Student: How does a binder grip a surface that mixes lysines and arginines with acidic side chains, exposed aromatic rings and glycines? My target is a HEPN domain from Clostridia, and the binder is a 71-residue helical miniprotein.

Target: MDNEKRQALSKYRMEQSEETLKAARMCLDNKLLKDCINRCYYVAFYAVKAVLAIEGTDFKRHKDAIAYFNKTYVASGKFPRDVGKLLGRLKTVREDSDYSEFYIASLEDATKQYEAACFIKNEIEKYLEENNDLKM

Starting binder: NEEREEIKAESAAIEAFLDGLTDEQLKALIAFLDEELRLYPFEPPDSEVYYRLDVAAERRLEERKARRAAQ

Structure prediction before any mutation:
């Protein structure tokens, strides 16, 4: 796998994550709570895919990408365990927001998810910088 | 689609289960699930059910507290 292509894809995915975080913040500020929750998941998901891009790994299903990341990076100690927990919570809350008749979005939930998205994105940025993965 | 129907059915079963729990039981369940998910963020299916239970239990506890405060 071409290392230049992997680094470029990783950088692109981190840019997607950052752009989505800005949109999530705007949604939160304007009380568009379901939209915020949805975007917070994608902030974290794009950041996870940026890590996977470095090793040239990609998955068709979100579930498989997250499972692989948790096993390979979180369980191994490359990230704090809270990264794994919060990532799973982001996925679940987004799914409930989209599909569950029992889910009512609240400002508290959206704020928690926004903070979780920020935390995961920051941890991944630190990881990528420490491994010099953004040097091209 | 099939994934949407699966989530709806699972959510309904979870809510029915949580209906039978007291606030103290919900708090204990949440504490257990939070620690399990922190220690073992494992592959589905086990972790998926735990995440759904955790989120639903927290939300139900918050709703019960809000209802009592409004009375």
């Amino acid at each position: 796998m071409d290392n230049e292509k992997r680094q470029a894809l990783s950088k692109y995915r981190m840019e997607q994550s950052e752009e989505t975080l800005k949109a999530a913040r705007m949604c939160l500020d304007n009380k568009l709570l379901k939209d915020c929750i949805n975007r917070c998941y994608y902030v974290a998901f794009y950041a996870v895919k940026a890590v996977l891009a470095i090793e040239g790994t990609d998955f068709k299903r979100h579930k498989d990408a997250i499972a692989y990341f948790n096993k390979t990076y979180v369980a191994s100690g490359k990230f704090p365990r809270d990264v794994g927990k919060l990532l799973g919570r982001l996925k679940t809350v987004r799914e409930d927001s989209d599909y569950s008749e029992f889910y009512i979005a609240s400002l508290e939930d959206a704020t928690k998810q926004y903070e979780a998205a920020c935390f995961i994105k920051n941890e991944i940025e630190k990881y990528l910088e420490e491994n010099n993965d953004l040097k091209m | 689609n099939e994934e949407r129907e699966e989530i709806k059915a699972e959510s309904a079963a979870i809510e029915a289960f949580l209906d039978g729990l007291t606030d103290e039981q919900l708090k204990a369940l949440i504490a257990f699930l939070d620690e399990e998910l922190r220690l073992y963020p494992f592959e589905p299916p086990d972790s998926e059910v735990y995440y759904r239970l955790d989120v639903a239990a927290e939300r139900r506890l918050e709703e019960r507290k809000a209802r009592r405060a409004a009375q």

Tutor: It has to match charge locally while fitting the surface's shape. We can judge that only by prediction, since both the complexes and the binding outcomes are computed.

Student: True or false: with R4E, the binder no longer binds as well as the starting design.

Tutor: False; predicted binding is about the same. In the binder's first helix, either side chain rests against target Y99, so charge seems to matter little there. The starting design remains the current lead.

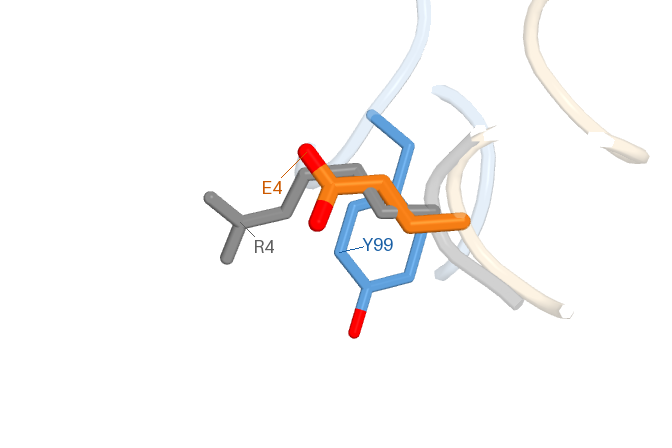
Binder mutation R4E beside target Y99, with the old side chain gray, the new one orange and target residues blue. Each close-up shows one of several predicted models, with close polar atoms joined by dashes; only those that persist from model to model count as bonds in the text.

Student: Would Y51E with E58D make a stronger or weaker binder?

Tutor: Weaker, by prediction. In the binder's third helix, Y51 hydrogen-bonds to the target's G84 backbone and lies across its K85, G88, R89 and T92, while binder E58 pairs with target R89. Removing the ring and shortening the acid could undermine both, but the mutant cannot be placed reliably.

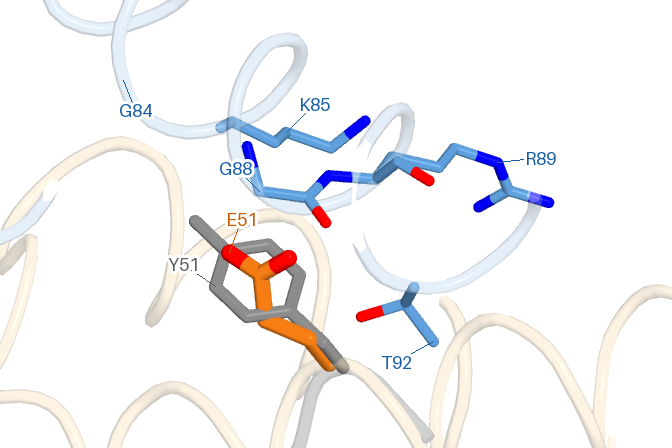
Y51E near target G84, K85, G88, R89 and T92.

Student: Quick check on R4E, E6R and E43S together: gain, loss, or wash?

Tutor: A predicted gain, and this becomes the current lead. Binder E4 still touches target Y99, and binder A12 now meets target F102. Positions 6, in the first helix, and 43, in the loop, have no lasting target contact before or after, so the cause is unclear.

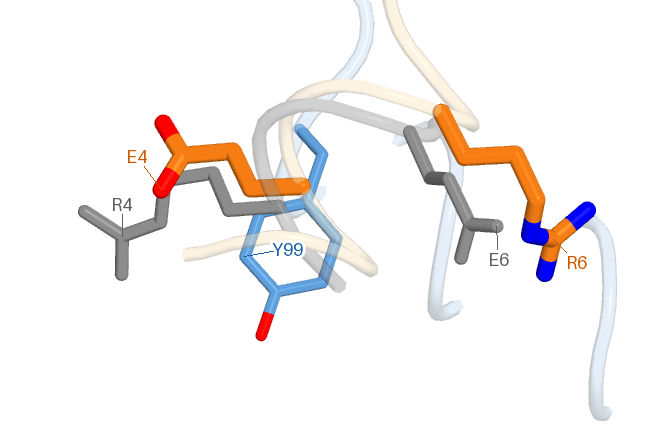
R4E and E6R, with target Y99.

Student: Does V55F leave the target bound more firmly than the current lead does?

Tutor: No, less firmly in the model. The third-helix valine touches target R89 and V93; phenylalanine keeps V93 and reaches Y103 and D109 but leaves R89. Binder E48 loses its salt bridge to target K63, and binder R38 leaves target R81. Accommodating the ring may cost more than it adds here.

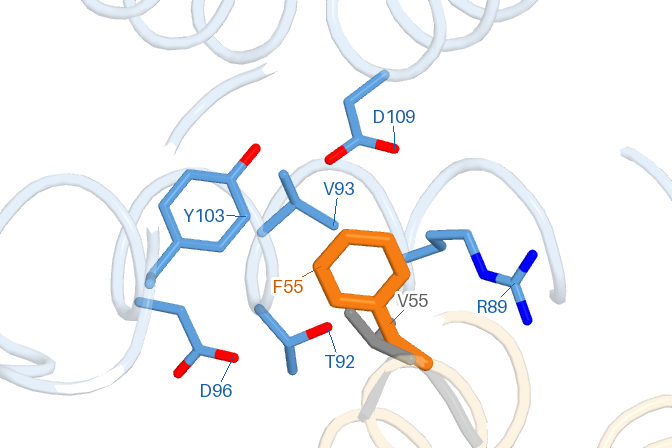
V55F among target R89, V93, Y103 and D109.

Student: True or false: Y51H with V55F binds less well than the current lead.

Tutor: False; it is predicted to bind about as well, so the lead stays. Binder H51 keeps target K85, G88 and T92 but lacks the G84 hydrogen bond, and binder F55 touches target R89, V93, Y103 and D109. Since V55F alone does worse, histidine appears to offset its cost, perhaps by leaving more room.

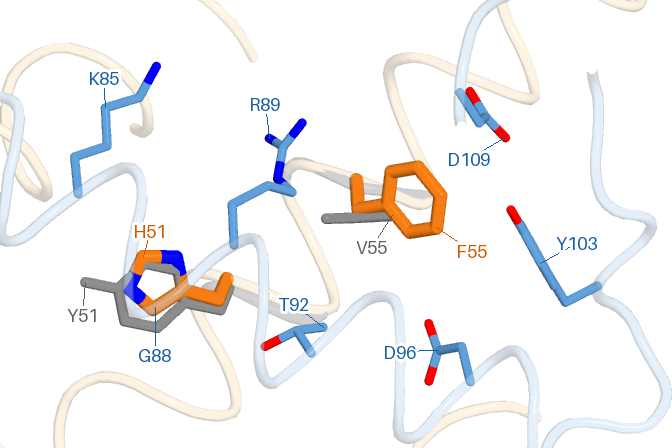
Y51H and V55F with target K85, G88, R89, T92, Y103 and D109.

Student: Would you call P41V with V55F stronger or weaker?

Tutor: Weaker, as modelled. In the binder's loop, P41 touches target N70 and G84, whereas valine touches N70 and V74. Binder F55 again reaches target Y103 and D109, and the bridge to target K63 is lost. V55F already loses alone, so I cannot single out the proline's removal.

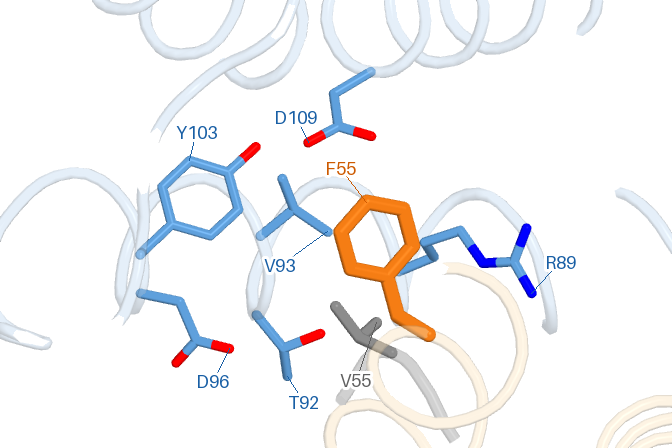
V55F beside target R89, V93, Y103 and D109.

Student: Y51R with E62H: gain, loss, or wash?

Tutor: A predicted loss. Of the tyrosine's partners, arginine retains only target G88 and T92, and its charge may sit poorly near target K85 and R89. Further along the third helix, H62 replaces a like-charge approach to target E108 with a hydrogen bond, apparently too little to compensate.

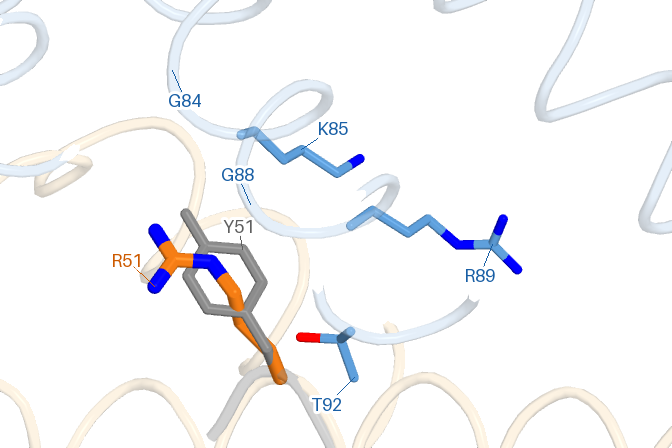
Y51R with target G84, K85, G88, R89 and T92.

Student: I'm curious whether S11Y with R59Y holds the target more firmly.

Tutor: No, less firmly by prediction. In the first helix, S11 hydrogen-bonds to target S100; tyrosine bonds to target D96 instead and presses against Y99 and S100. Binder I7 and A12 lose their respective contacts with target E95 and F102, suggesting that bulk displaces the helix. Third-helix position 59 only grazes the target either way.

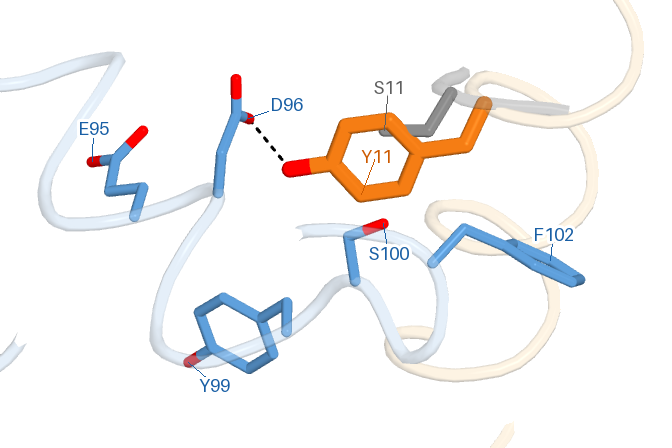
S11Y among target E95, D96, Y99, S100 and F102.

Student: True or false: F42E with Y51H falls short of the current lead.

Tutor: False; predicted binding improves, and both mutations carry forward. Binder loop residue 42 moves from target N70 to K71 and A75, where the lysine may welcome an acid. Binder H51 lies over target K85, G88 and T92, with a backbone hydrogen bond to R89 replacing the one to G84. Either mutation could contribute.

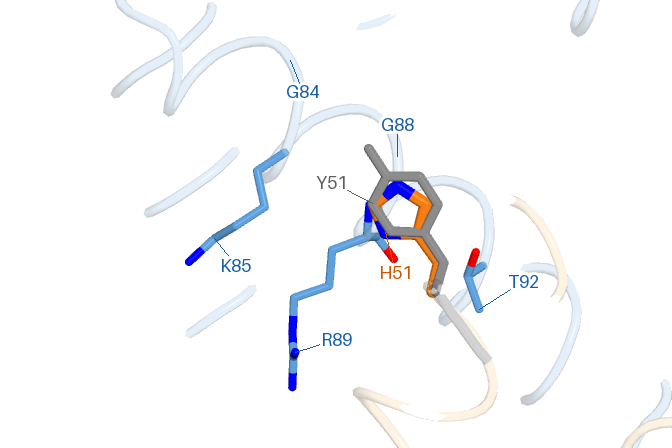
Y51H against target G84, K85, G88, R89 and T92.

Student: If E62R is made, is the binder stronger or weaker?

Tutor: Stronger, as computed, giving a new lead. Binder E62 has no stable partner at this point, while arginine forms a salt bridge with target D109. A long, positive side chain plausibly suits this acidic patch, and here the mutation stands alone.

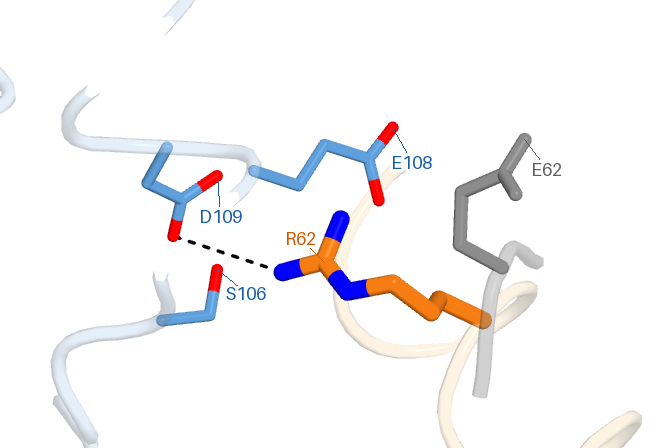
E62R near target S106, E108 and D109.

Student: Sanity check on E36N, E42F and P44F: gain, loss, or wash?

Tutor: Loss, the prediction says. Binder F42 keeps the glutamate's contact with target K71 and adds N70. Positions 36, in the second helix, and 44, in the loop, make no persistent contact either way. Contacts don't explain this; lost charge or loop stiffness might.

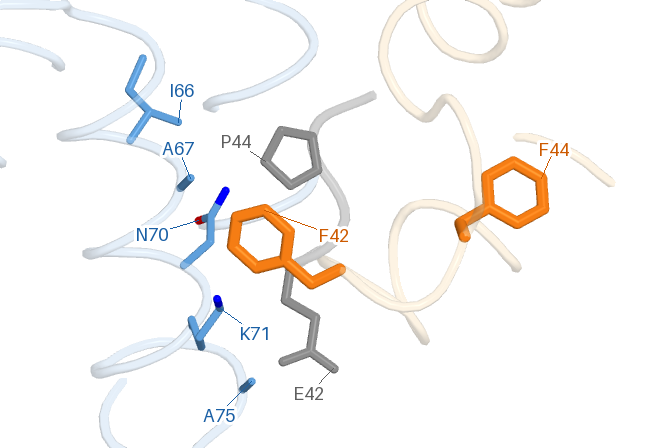
E42F and P44F with target N70, K71 and A75.

Student: Is the target held more firmly with P41V and E48D?

Tutor: No, far less firmly in the model. Binder P41 touches target V74 and G84, and its backbone hydrogen-bonds to N70; third-helix E48 pairs with target K91. Neither replacement keeps a regular contact, and binder D34 loses its bridge to target K85. Aspartate may be too short, and valine may reshape the loop.

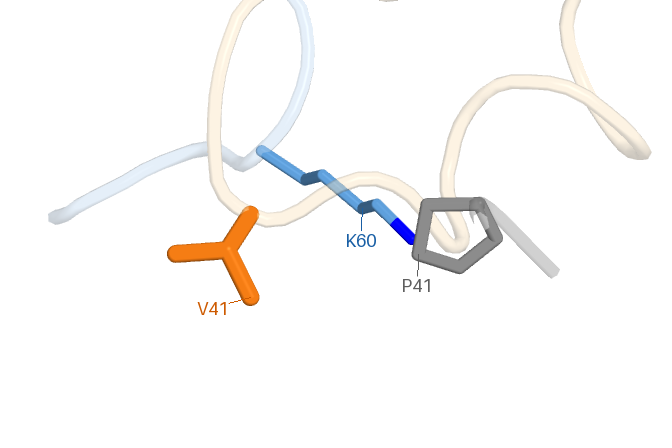
P41V with target K60, the old binder laid onto the new pose.

Student: True or false: I7V, P44G and H51W together weaken binding.

Tutor: True, and the predicted drop is large. First-helix V7 keeps target Y99 but loses E95, while binder position 44 still lacks a steady partner. Tryptophan adds target G84 and R89 to the histidine's contacts, so touching more is no guarantee. Its bulk or glycine's flexibility could be responsible.

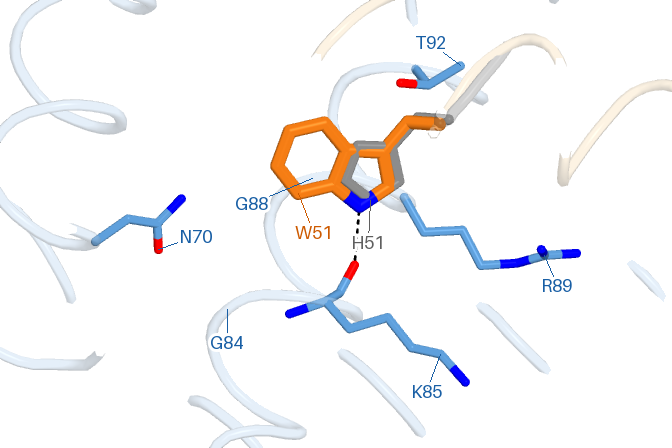
H51W over target G84, K85, G88, R89 and T92.

Student: Stronger or weaker with P41Y, E48G and H51M?

Tutor: Far weaker, by prediction. Tyrosine exchanges the proline's partners for target A75 and R81, glycine gives up the bridge to target K91, and methionine covers the histidine's patch plus target R89. This again suggests that binder P41 or E48 matters, without separating them.

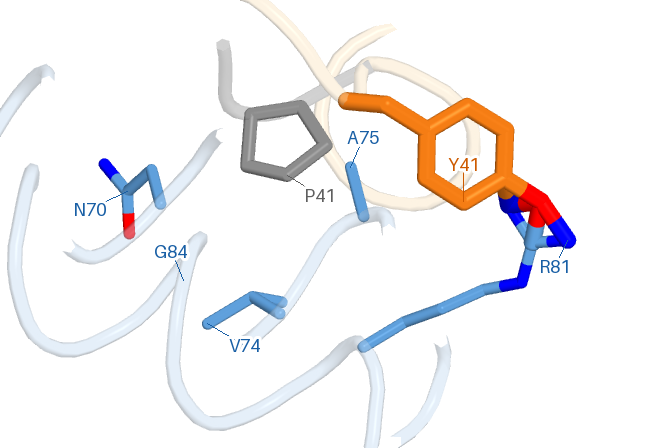
P41Y among target N70, V74, A75, R81 and G84.

Student: And Y40F: gain, loss, or wash?

Tutor: A large predicted loss. Binder Y40, in the loop, has no consistent target contact, and the mutant's placement is uncertain. Its hydroxyl might support the binder's own structure, but the contacts offer no explanation.

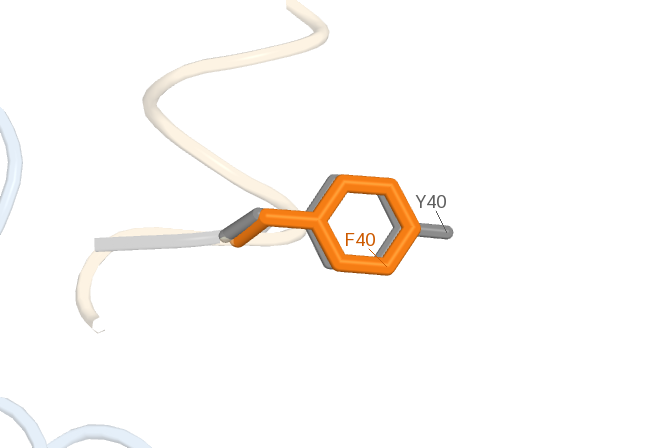
Y40F laid onto the earlier design's pose, with no target residue close enough to draw.

Student: I'd like your view on whether I7V with V55F binds more firmly than the current lead.

Tutor: Yes, more firmly as modelled, and both are kept. Binder V7 retains target E95 and Y99 and adds S100; binder F55 retains target R89 and V93 and adds Y103 and D109. Binder K8 also pairs with target E101, and binder A12 regains target F102. Both mutations appear in losing mutants too, so their value probably depends on their surroundings, perhaps including binder H51.

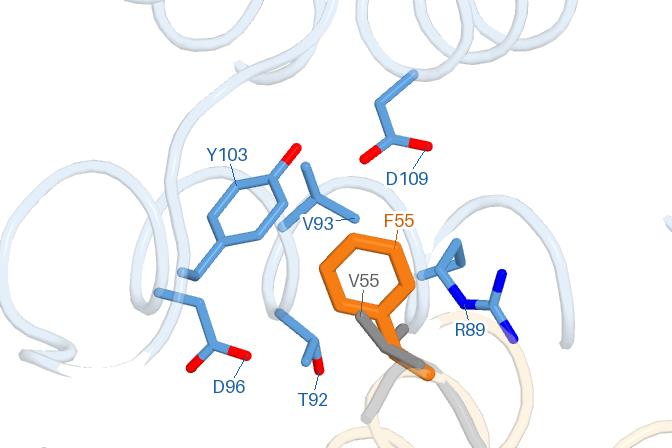
V55F with target R89, V93, Y103 and D109.

Student: Which design comes out best overall?

Tutor: That one, predicted to bind far better than the start. It carries R4E, E6R, I7V, F42E, E43S, Y51H, V55F and E62R.

Final binder: NEEEERVKAESAAIEAFLDGLTDEQLKALIAFLDEELRLYPESPPDSEVYHRLDFAAERRLRERKARRAAQ

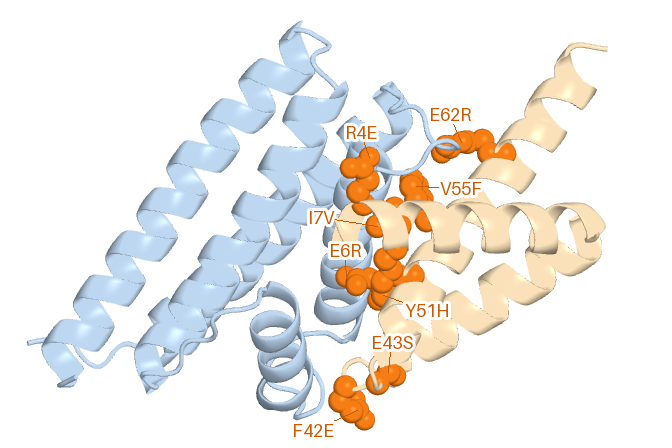
The final complex, target pale blue and binder pale orange, with side chains that differ from the start as orange spheres.

Student: So what does this target want from a binder?

Tutor: The predictions favor a third helix with locally matched charges: binder E48 for target K91, binder D54 and E58 for target R89, binder R52 and R59 for target D96, and binder R62 for target E108 and D109. They favor a compact histidine at 51 over target G88 and, alongside binder H51 and V7, phenylalanine at 55 reaching target Y103.

Small side chains at binder 7, 11 and 12 fit along target Y99, S100 and F102, while binder D34 pairs with target K85. In the binder's loop, the predictions favor Y40, P41, E42 and P44, though only Y40 is changed in isolation. They disfavor removing that tyrosine's hydroxyl and, judging from combined mutations, shortening E48, adding bulk at 11, or placing a charged or oversized side chain at 51.